# Fitting a nanobody to a copper(I)-binding protein

The binder covers a face of β-strands and adjoining loops on a copper(I)-binding protein from Chromatiaceae. This surface mixes methionines and other nonpolar side chains with histidines, arginines and glutamates.

Target sequence: MPGYASPLLAATLFTALSFSALGAEVSIGDPYARAVPPGQPNSAVFMSLENQTGENQALVGAESAVSEVVELHTHVEEDGMMRMRRIEKIEVPAGETVTLKPGGLHVMLIGLKQPLEPGDTVDLTLTFEDGSRIPVEAPVRRIEVQMQRTAH

Starting nanobody: QVQLVESGGGLVQAGGSLRLSCAASGFTSSISIMHWYRQAPGKEREWVAAIFVDDGYAHYADSVKGRFTISRDNAKNTVYLQMNSLKPEDTAVYYCNVLADNPSGGWTDYWGQGTQVTVSS

The predicted pose of the binder on its target:
């Protein structure tokens, strides 16, 4: 007659490791949108993306009511000429800050539905590859595009 | 000098087709995006379609999806709008817009003078 089962009290605590307590989301710094004259069809949003989540992240999309289309773009140099290119995502490696800036990576606003004048604010929502969604308020600023902003 | 010349407008019966062209010349930098806009009498200008010159990716307004096709010929710096199944509400002046890249990484938008499309019932 087998009769002895010791109940092993496994007090298995869920040790929720606190890696996620230090930045559950990518931090957005200094967001702003390019002011454009009324009737112009395109603008862009710039910002810094700081990843202190402990895991690699990627921005995969954005939404805004101010334009018909919102996309992620970069600039490339091909045959001595700068050209915009659509990209599917902006990688933000763990522990790094990625800057969206004129002449580089940006959130493109295509087919503007309203004027973007200084004093306005562009509301957008960023979507990251992990499914997180981050609202952003980007003040509209005049931007002077400077030649030779960076040496090679 | 920079020029955008739209052509191909005209009078057509409902259900008919037209093909618009916009030829870009005089640009010293690349053109990255081309648009079509339209403005009906008494209405604000509205966006119709956009195409990326680099990869040919296109976007359309809901009102024209399935009826209009934007395309480009990069060798000629020309964008087209094939308009099928035209309706009286498509009557408007159609404008070309191009986004031209600046060498420093910004851009400038340019507009054409427009071409009239009239769709009769």
């Amino acid at each position: 007659m087998p009769g002895y089962a010791s109940p092993l009290l496994a007090a298995t605590l869920f040790t929720a490791l606190s890696f996620s307590a230090l930045g559950a989301e990518v931090s957005i710094g200094d967001p702003y949108a390019r002011a454009v004259p009324p009737g112009q069809p395109n603008s862009a949003v710039f910002m810094s993306l700081e990843n202190q989540t402990g895991e690699n992240q990627a921005l995969v999309g954005a939404e805004s009511a101010v334009s018909e289309v919102v996309e992620l773009h970069t600039h490339v140099e091909e045959d001595g000429m700068m050209r915009m290119r659509r990209i599917e995502k902006i990688e933000v490696p763990a522990g790094e800050t990625v800057t969206l800036k004129p002449g580089g990576l940006h959130v493109m606003l295509i087919g503007l539905k309203q004027p973007l004048e200084p004093g306005d604010t562009v509301d957008l929502t960023l979507t990251f590859e992990d499914g997180s969604r981050i609202p952003v308020e980007a003040p509209v600023r005049r931007i002077e595009v400077q030649m030779q902003r960076t040496a090679h | 000098q920079v020029q955008l010349v739209e052509s191909g407008g005209g009078l057509v019966q409902a259900g008919g087709s037209l093909r618009l062209s916009c030829a870009a010349s005089g640009f010293t930098s690349s053109i990255s995006i081309m648009h079509w806009y339209r403005q009906a009498p008494g209405k604000e200008r509205e966006w119709v379609a956009a195409i990326f010159v680099d990869d040919g990716y296109a976007h359309y307004a809901d009102s024209v999806k399935g009826r209009f096709t934007i395309s480009r010929d990069n060798a000629k710096n020309t964008v087209y709008l094939q308009m099928n199944s035209l309706k009286p509400e498509d009557t408007a002046v159609y404008y070309c817009n191009v986004l031209a890249d600046n060498p420093s990484g910004g851009w400038t938008d340019y507009w054409g003078q427009g071409t009239q499309v009239t769709v009769s019932s």

Structures here are computed rather than measured, as is every judgment that binding improves, declines or holds steady. Each round makes replacements in the best design so far, called the template. Residues are numbered sequentially along each chain, not by an antibody scheme.

## Round 1: S30T/Y57F

Ser30, in the binder's CDR1 loop, hydrogen-bonds to the backbone of target Met82 and rests against Arg83. In CDR2, Tyr57 lies against target Arg86.

Following S30T/Y57F, the target is predicted to be bound better than by the starting design, and this variant becomes the template. Thr30 and Phe57 keep those contacts, although binder Asp54 loses its salt bridge to target Arg85. Both side chains are less polar than before, which may suit the arginines' hydrocarbon stems, but neither replacement can be credited alone.

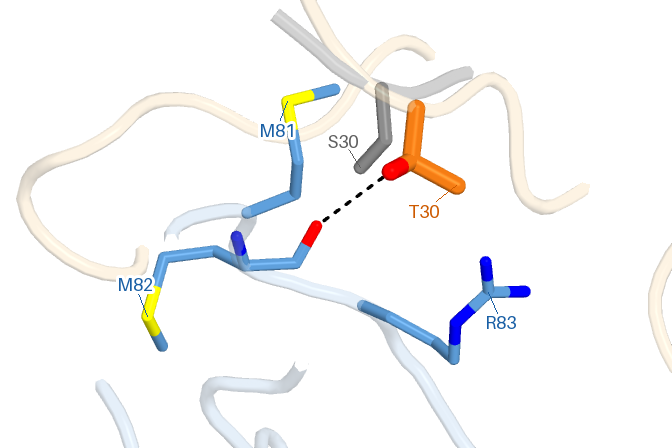
S30T beside target Met81, Met82 and Arg83, with the old side chain gray, the new one orange and target residues blue. Throughout, dashed lines are the polar contacts of just the one model drawn; only those that persist from model to model count as bonds in the text.

## Round 2: H59Y/D101S

His59 in CDR2 touches target Val69 and hydrogen-bonds to Glu71. Asp101 in CDR3 hydrogen-bonds to target His75 and sits against Met82 and Arg83.

The computed verdict on H59Y/D101S is detrimental. Tyr59 preserves the histidine's contacts, whereas Ser101 retains only target Met82. The lost aspartate contacts are a plausible cause, though the tyrosine may also contribute.

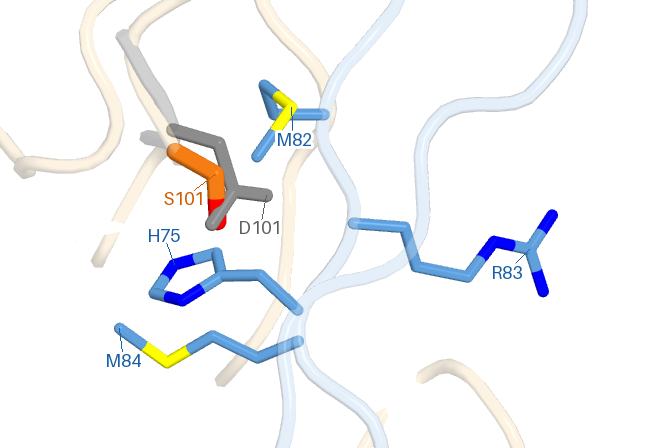
D101S with target His75, Met82, Arg83 and Met84.

## Round 3: W107I

Trp107 in CDR3 spreads across target Arg34, Asn42, Ser43, Ala44 and Met108.

The W107I variant shows poorer predicted binding. Ile107 reaches only target Arg34. Isoleucine is hydrophobic too, but it probably cannot cover a patch that accommodates the broad, flat indole ring.

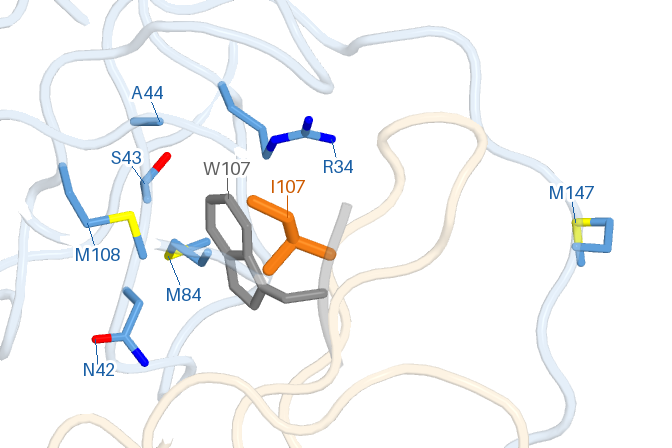
W107I among target Arg34, Asn42, Ser43, Ala44 and Met108.

## Round 4: S29F

Ser29 in CDR1 only grazes target Met81.

In the prediction, S29F seems to hurt binding severely. The variant cannot be placed reliably on the target, so there are no contacts to explain the loss. An aromatic ring here might disturb the shape of CDR1.

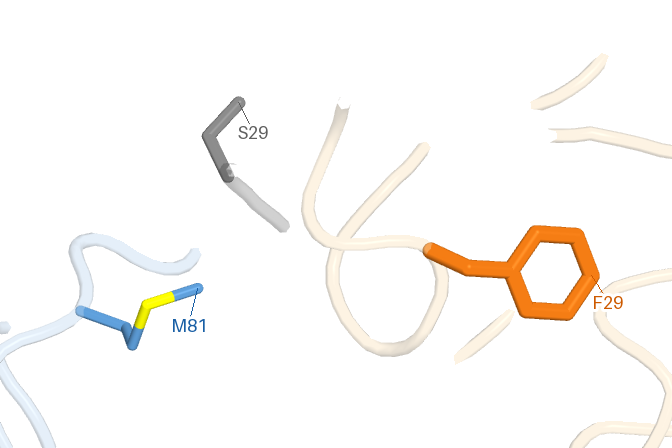
S29F, overlaid on the template's pose, near target Met81.

## Round 5: N97Y/D101G

Both positions belong to CDR3. Asn97 lightly brushes target Pro41 and Asn42, while Asp101 engages target His75, Met82 and Arg83.

The predicted change in binding for N97Y/D101G is a large decrease. Tyr97 meets target Pro41 and hydrogen-bonds to Asn42, but binder His35 loses its own bond to that asparagine, and Gly101 makes no lasting contact. The tyrosine may merely displace an existing partner, while glycine may loosen the loop. Their effects cannot be separated.

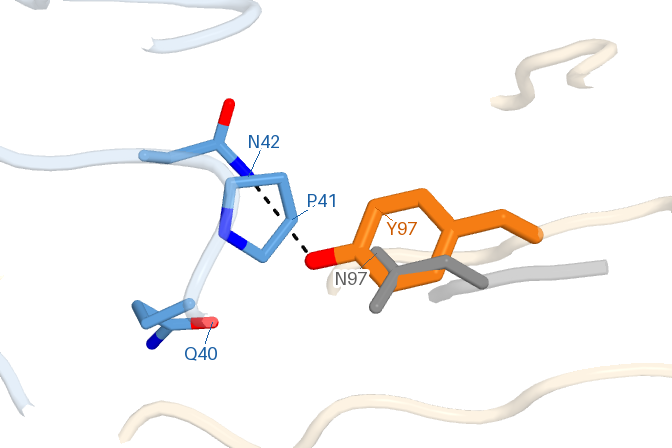
N97Y beside target Gln40, Pro41 and Asn42.

## Round 6: D109Y

Asp109, late in CDR3, leans on target Pro41 and hydrogen-bonds to Asn42.

Following D109Y, the target is expected to be bound far worse than by the template. No dependable model of the complex emerges. A short carboxylate suits an asparagine's amide, and the much longer tyrosine probably cannot reproduce that geometry.

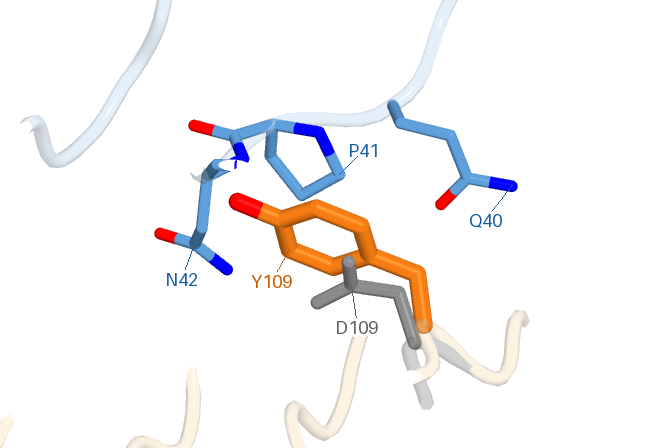
D109Y, overlaid on the template's pose, with target Gln40, Pro41 and Asn42.

## Round 7: F57D/D109H

Phe57 in CDR2 lies against target Arg86, and Asp109 in CDR3 contacts target Pro41 and Asn42.

The computed verdict on F57D/D109H is strongly detrimental, and the bound arrangement is uncertain. Both variants that replace Asp109 fare badly, suggesting that this aspartate matters, although losing the ring at binder position 57 could also be costly.

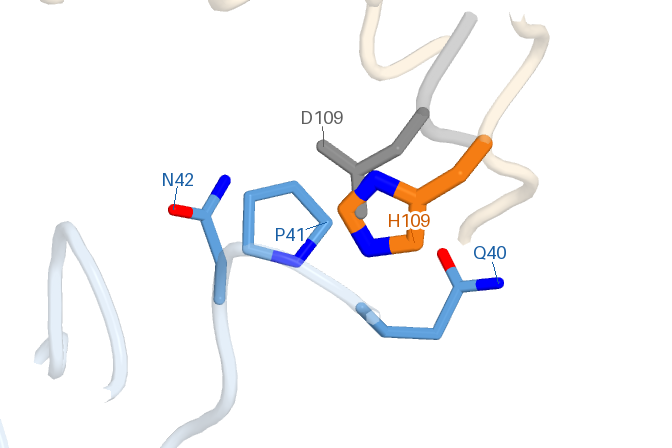
D109H near target Gln40, Pro41 and Asn42.

## Round 8: G105K/G106R

In CDR3, the backbone of Gly105 hydrogen-bonds to target His75 and to the backbone of target Gly103. Binder Gly106 just skims that histidine.

The G105K/G106R variant shows essentially unchanged predicted binding, and the template stays. The backbone bonds disappear, Lys105 brushes target Arg34, and Arg106 settles against target Val145. Binder Asp54 also regains its salt bridge to target Arg85. Gains may offset losses around an adaptable stretch of loop.

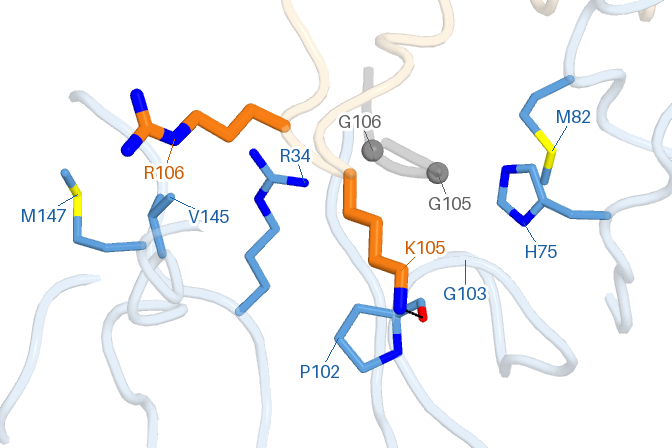
G105K/G106R with target Arg34, His75, Gly103 and Val145.

## Round 9: D55V/S104V

Asp55 in CDR2 forms a salt bridge with target Arg86. Ser104 in CDR3 makes glancing contact with target Gln146.

As modelled, D55V/S104V seems to hurt binding greatly. Val104 gains contact with target Met147 and Gln148, but Val55 has no stable partner. The added packing may be too little to repay the lost charge pair.

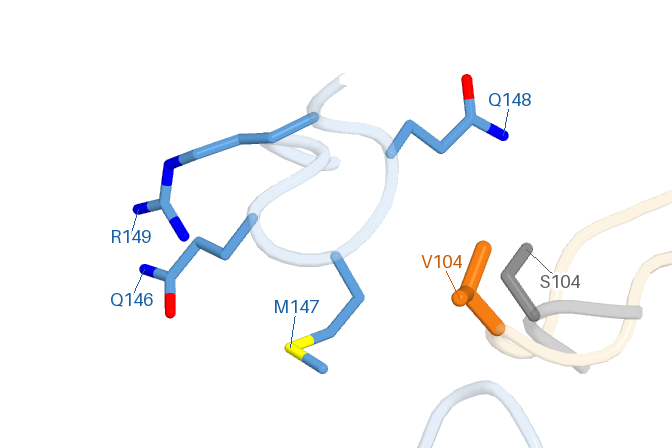
S104V alongside target Gln146, Met147, Gln148 and Arg149.

## Round 10: F57M/D101G

Binder Phe57 rests on target Arg86, while binder Asp101 contacts target His75, Met82 and Arg83.

For F57M/D101G, the computed change in binding is a steep decrease. Met57 still reaches the arginine, but Gly101 holds nothing steadily. Every variant that removes Asp101 has fallen behind, which suggests that its side chain is useful, though each carries a second replacement.

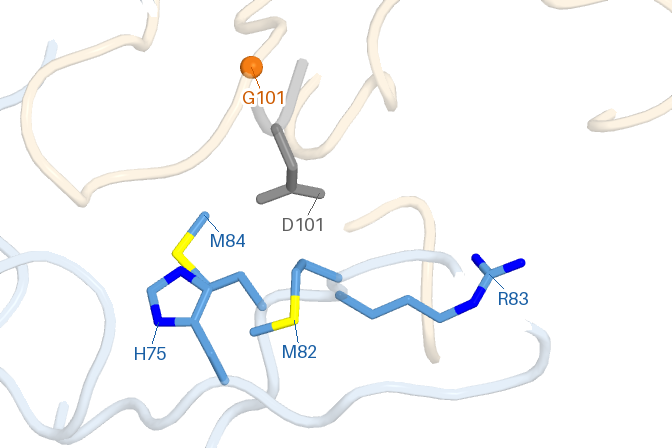
D101G with target His75, Met82, Arg83 and Met84.

## Round 11: T28V/H59I

Thr28 in CDR1 scarcely reaches target Met81. His59 in CDR2 touches target Val69 and hydrogen-bonds to Glu71.

Following T28V/H59I, the target is predicted to be bound much more weakly than by the template. Ile59 keeps the valine contact but cannot bond to the glutamate. Val28 has no steady partner, and nearby Thr30 and Ser32 lose their hydrogen bonds to the target backbone. Lost polar contacts in either loop could be responsible.

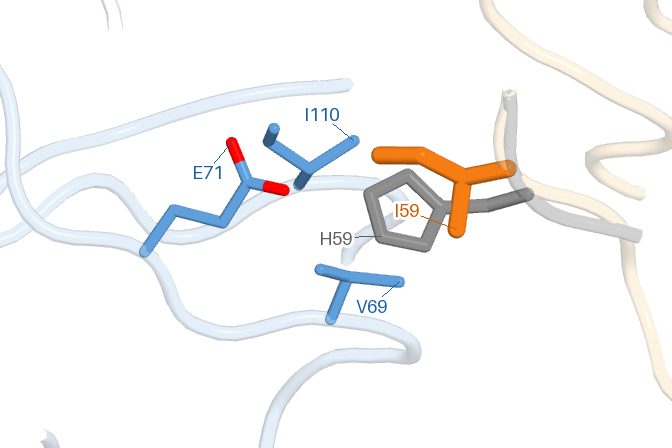
H59I beside target Val69, Glu71 and Ile110.

## Round 12: D55M

Binder Asp55, the salt-bridge partner of target Arg86, is now replaced on its own.

The D55M variant shows far poorer predicted binding. Met55 finds no lasting contact, like the valine in round 9. This supports the inference that a nonpolar side chain cannot stand in for the carboxylate facing this arginine.

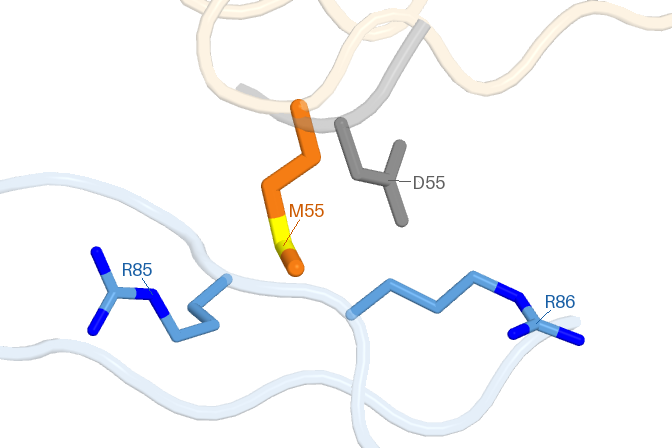
D55M near target Arg85 and Arg86.

## Round 13: F57L/L99I

Phe57 in CDR2 lies on target Arg86, and Leu99 in CDR3 sits against target Asn42.

The computed verdict on F57L/L99I is highly detrimental. Both new residues keep their partners, so their own contacts do not explain the result. Elsewhere, binder Thr30 and His35 lose their hydrogen bonds to the target, hinting that altered side-chain shapes shift the fit.

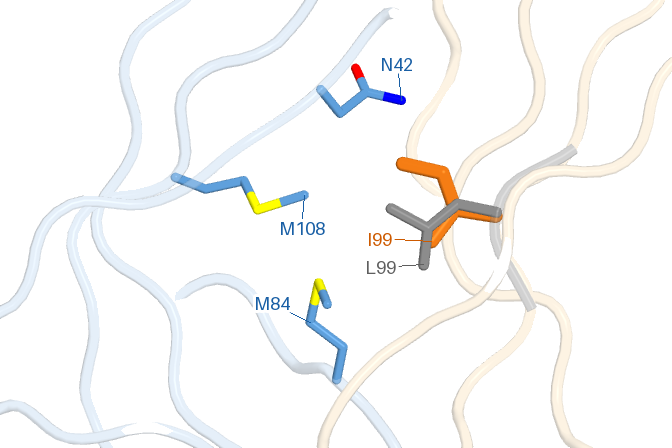
L99I with target Asn42, Met84 and Met108.

## Round 14: D55K

This replacement reverses the charge of binder Asp55, which pairs with target Arg86.

By computation, D55K seems to hurt binding. Lys55 makes no stable contact, as one might expect of a cation facing an arginine. The penalty is smaller than with methionine, so repulsion cannot be the whole explanation. Both lose the salt bridge, but lysine may be more comfortable in solvent.

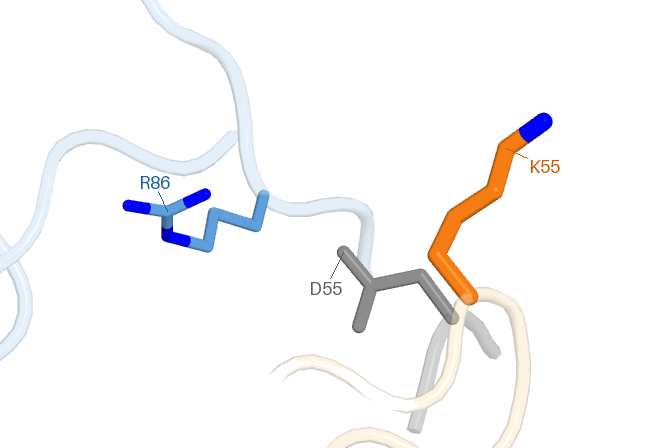
D55K with target Arg86.

## Round 15: D55E

Here binder Asp55, opposite target Arg86, keeps its charge and grows by one methylene group.

The predicted change in binding for D55E is a decrease. Glu55 retains the salt bridge, and binder Asp54 gains one with target Arg85, so the contacts do not account for the loss. Perhaps the longer, more flexible side chain costs more to hold in place.

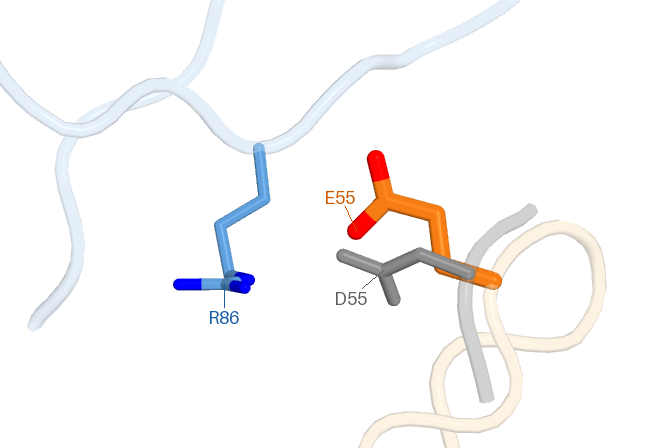
D55E with target Arg86.

## Round 16: F52N

Phe52 in CDR2 presses against target His73, Met84, Arg85 and Arg86.

Following F52N, the target is expected to be bound better than by the template, so F52N is carried forward with S30T/Y57F. Asn52 stays against target Arg86 and adds a hydrogen bond to Glu71. Binder Ile33 picks up target Met108, binder His35 reaches target Pro41, and binder Asp54 bridges to target Arg85, although binder Asp101 loses its bond to target His75. A small amide probably suits these charged surroundings better than a phenyl ring and may let its neighbors settle closer.

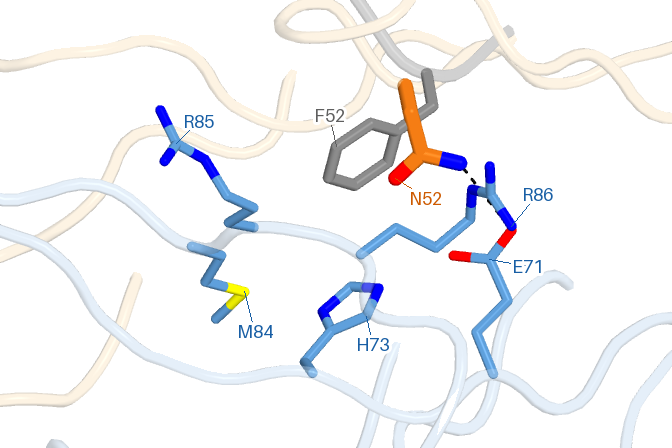
F52N among target Glu71, His73, Met84, Arg85 and Arg86.

## Round 17: S29R

In the new template, Ser29 of CDR1 still only brushes target Met81.

The computed verdict on S29R is inconsequential, and it is not adopted. Arg29 makes the same faint contact. Because arginine is large, bulk alone is unlikely to explain round 4. A flexible, charged chain can probably turn toward solvent more readily than phenylalanine.

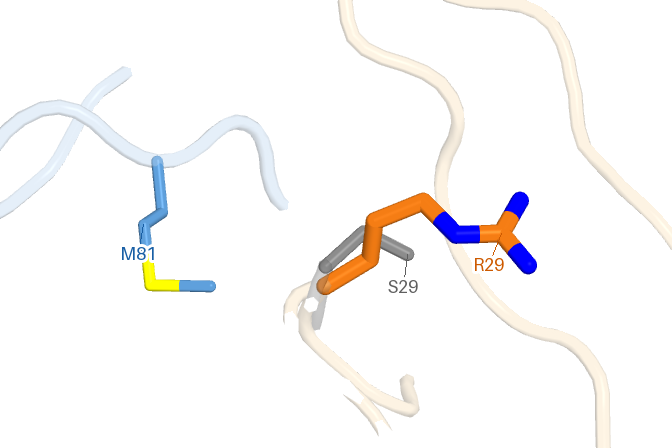
S29R near target Met81.

## Round 18: A50L

Ala50 in CDR2 lies just within reach of target Ile110.

The A50L variant shows poorer predicted binding. Leu50 gains packing against target Val69 and Ile110, but binder Thr30 loses target Met81 and the Met82 backbone, and binder Ile33 loses target Met108. The larger side chain may act as a wedge that shifts CDR1.

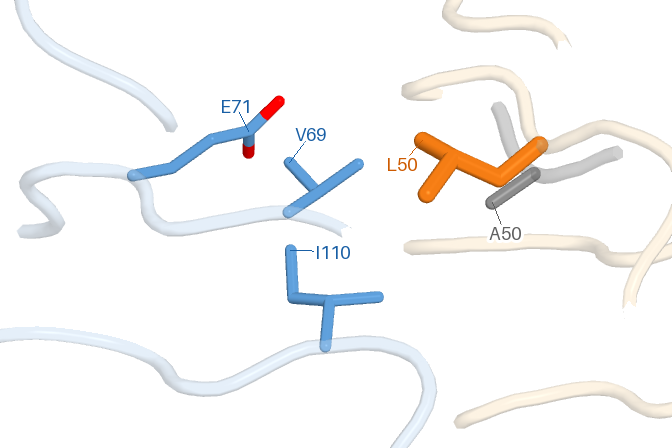
A50L beside target Val69, Glu71 and Ile110.

## What this target wants from a binder

The best design is S30T/F52N/Y57F. It is predicted to bind far better than the starting nanobody, and its interface is modelled with confidence.

Final sequence: QVQLVESGGGLVQAGGSLRLSCAASGFTSTISIMHWYRQAPGKEREWVAAINVDDGFAHYADSVKGRFTISRDNAKNTVYLQMNSLKPEDTAVYYCNVLADNPSGGWTDYWGQGTQVTVSS

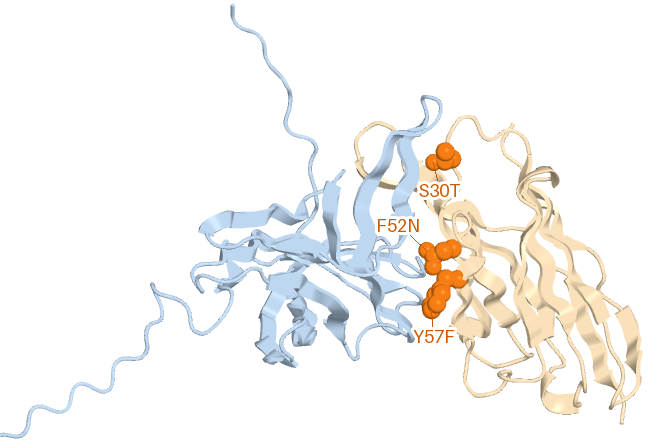
The final complex, with the target pale blue, the binder pale orange and the side chains changed by S30T/F52N/Y57F as orange spheres.

Along the target's charged strands, the predictions favor well-matched polar partners. Binder Asn52 and His59 hydrogen-bond to target Glu71, binder Asp54 pairs with target Arg83 and Arg85, and binder Asp55 pairs with target Arg86, where even glutamate does less well. Binder Phe57 against that arginine and Thr30 at the target's Met82 backbone are favored as a pair.

Around target Pro41 and Asn42, the predictions favor keeping the binder's broad Trp107 ring and its compact hydrogen-bonding Asp109, accompanied by His35 and Leu99. Binder Asp101, which ends up bonded to the backbone of target Met84, also appears worth keeping.

Binder positions 29, 105 and 106 tolerate the basic residues tried, without predicted gain. The predictions argue against phenylalanine at 29, extra bulk at 50 or 109, nonpolar or positive side chains at 55, and a smaller aliphatic residue at 107. Overall, they favor new contacts that leave the surrounding fit largely intact.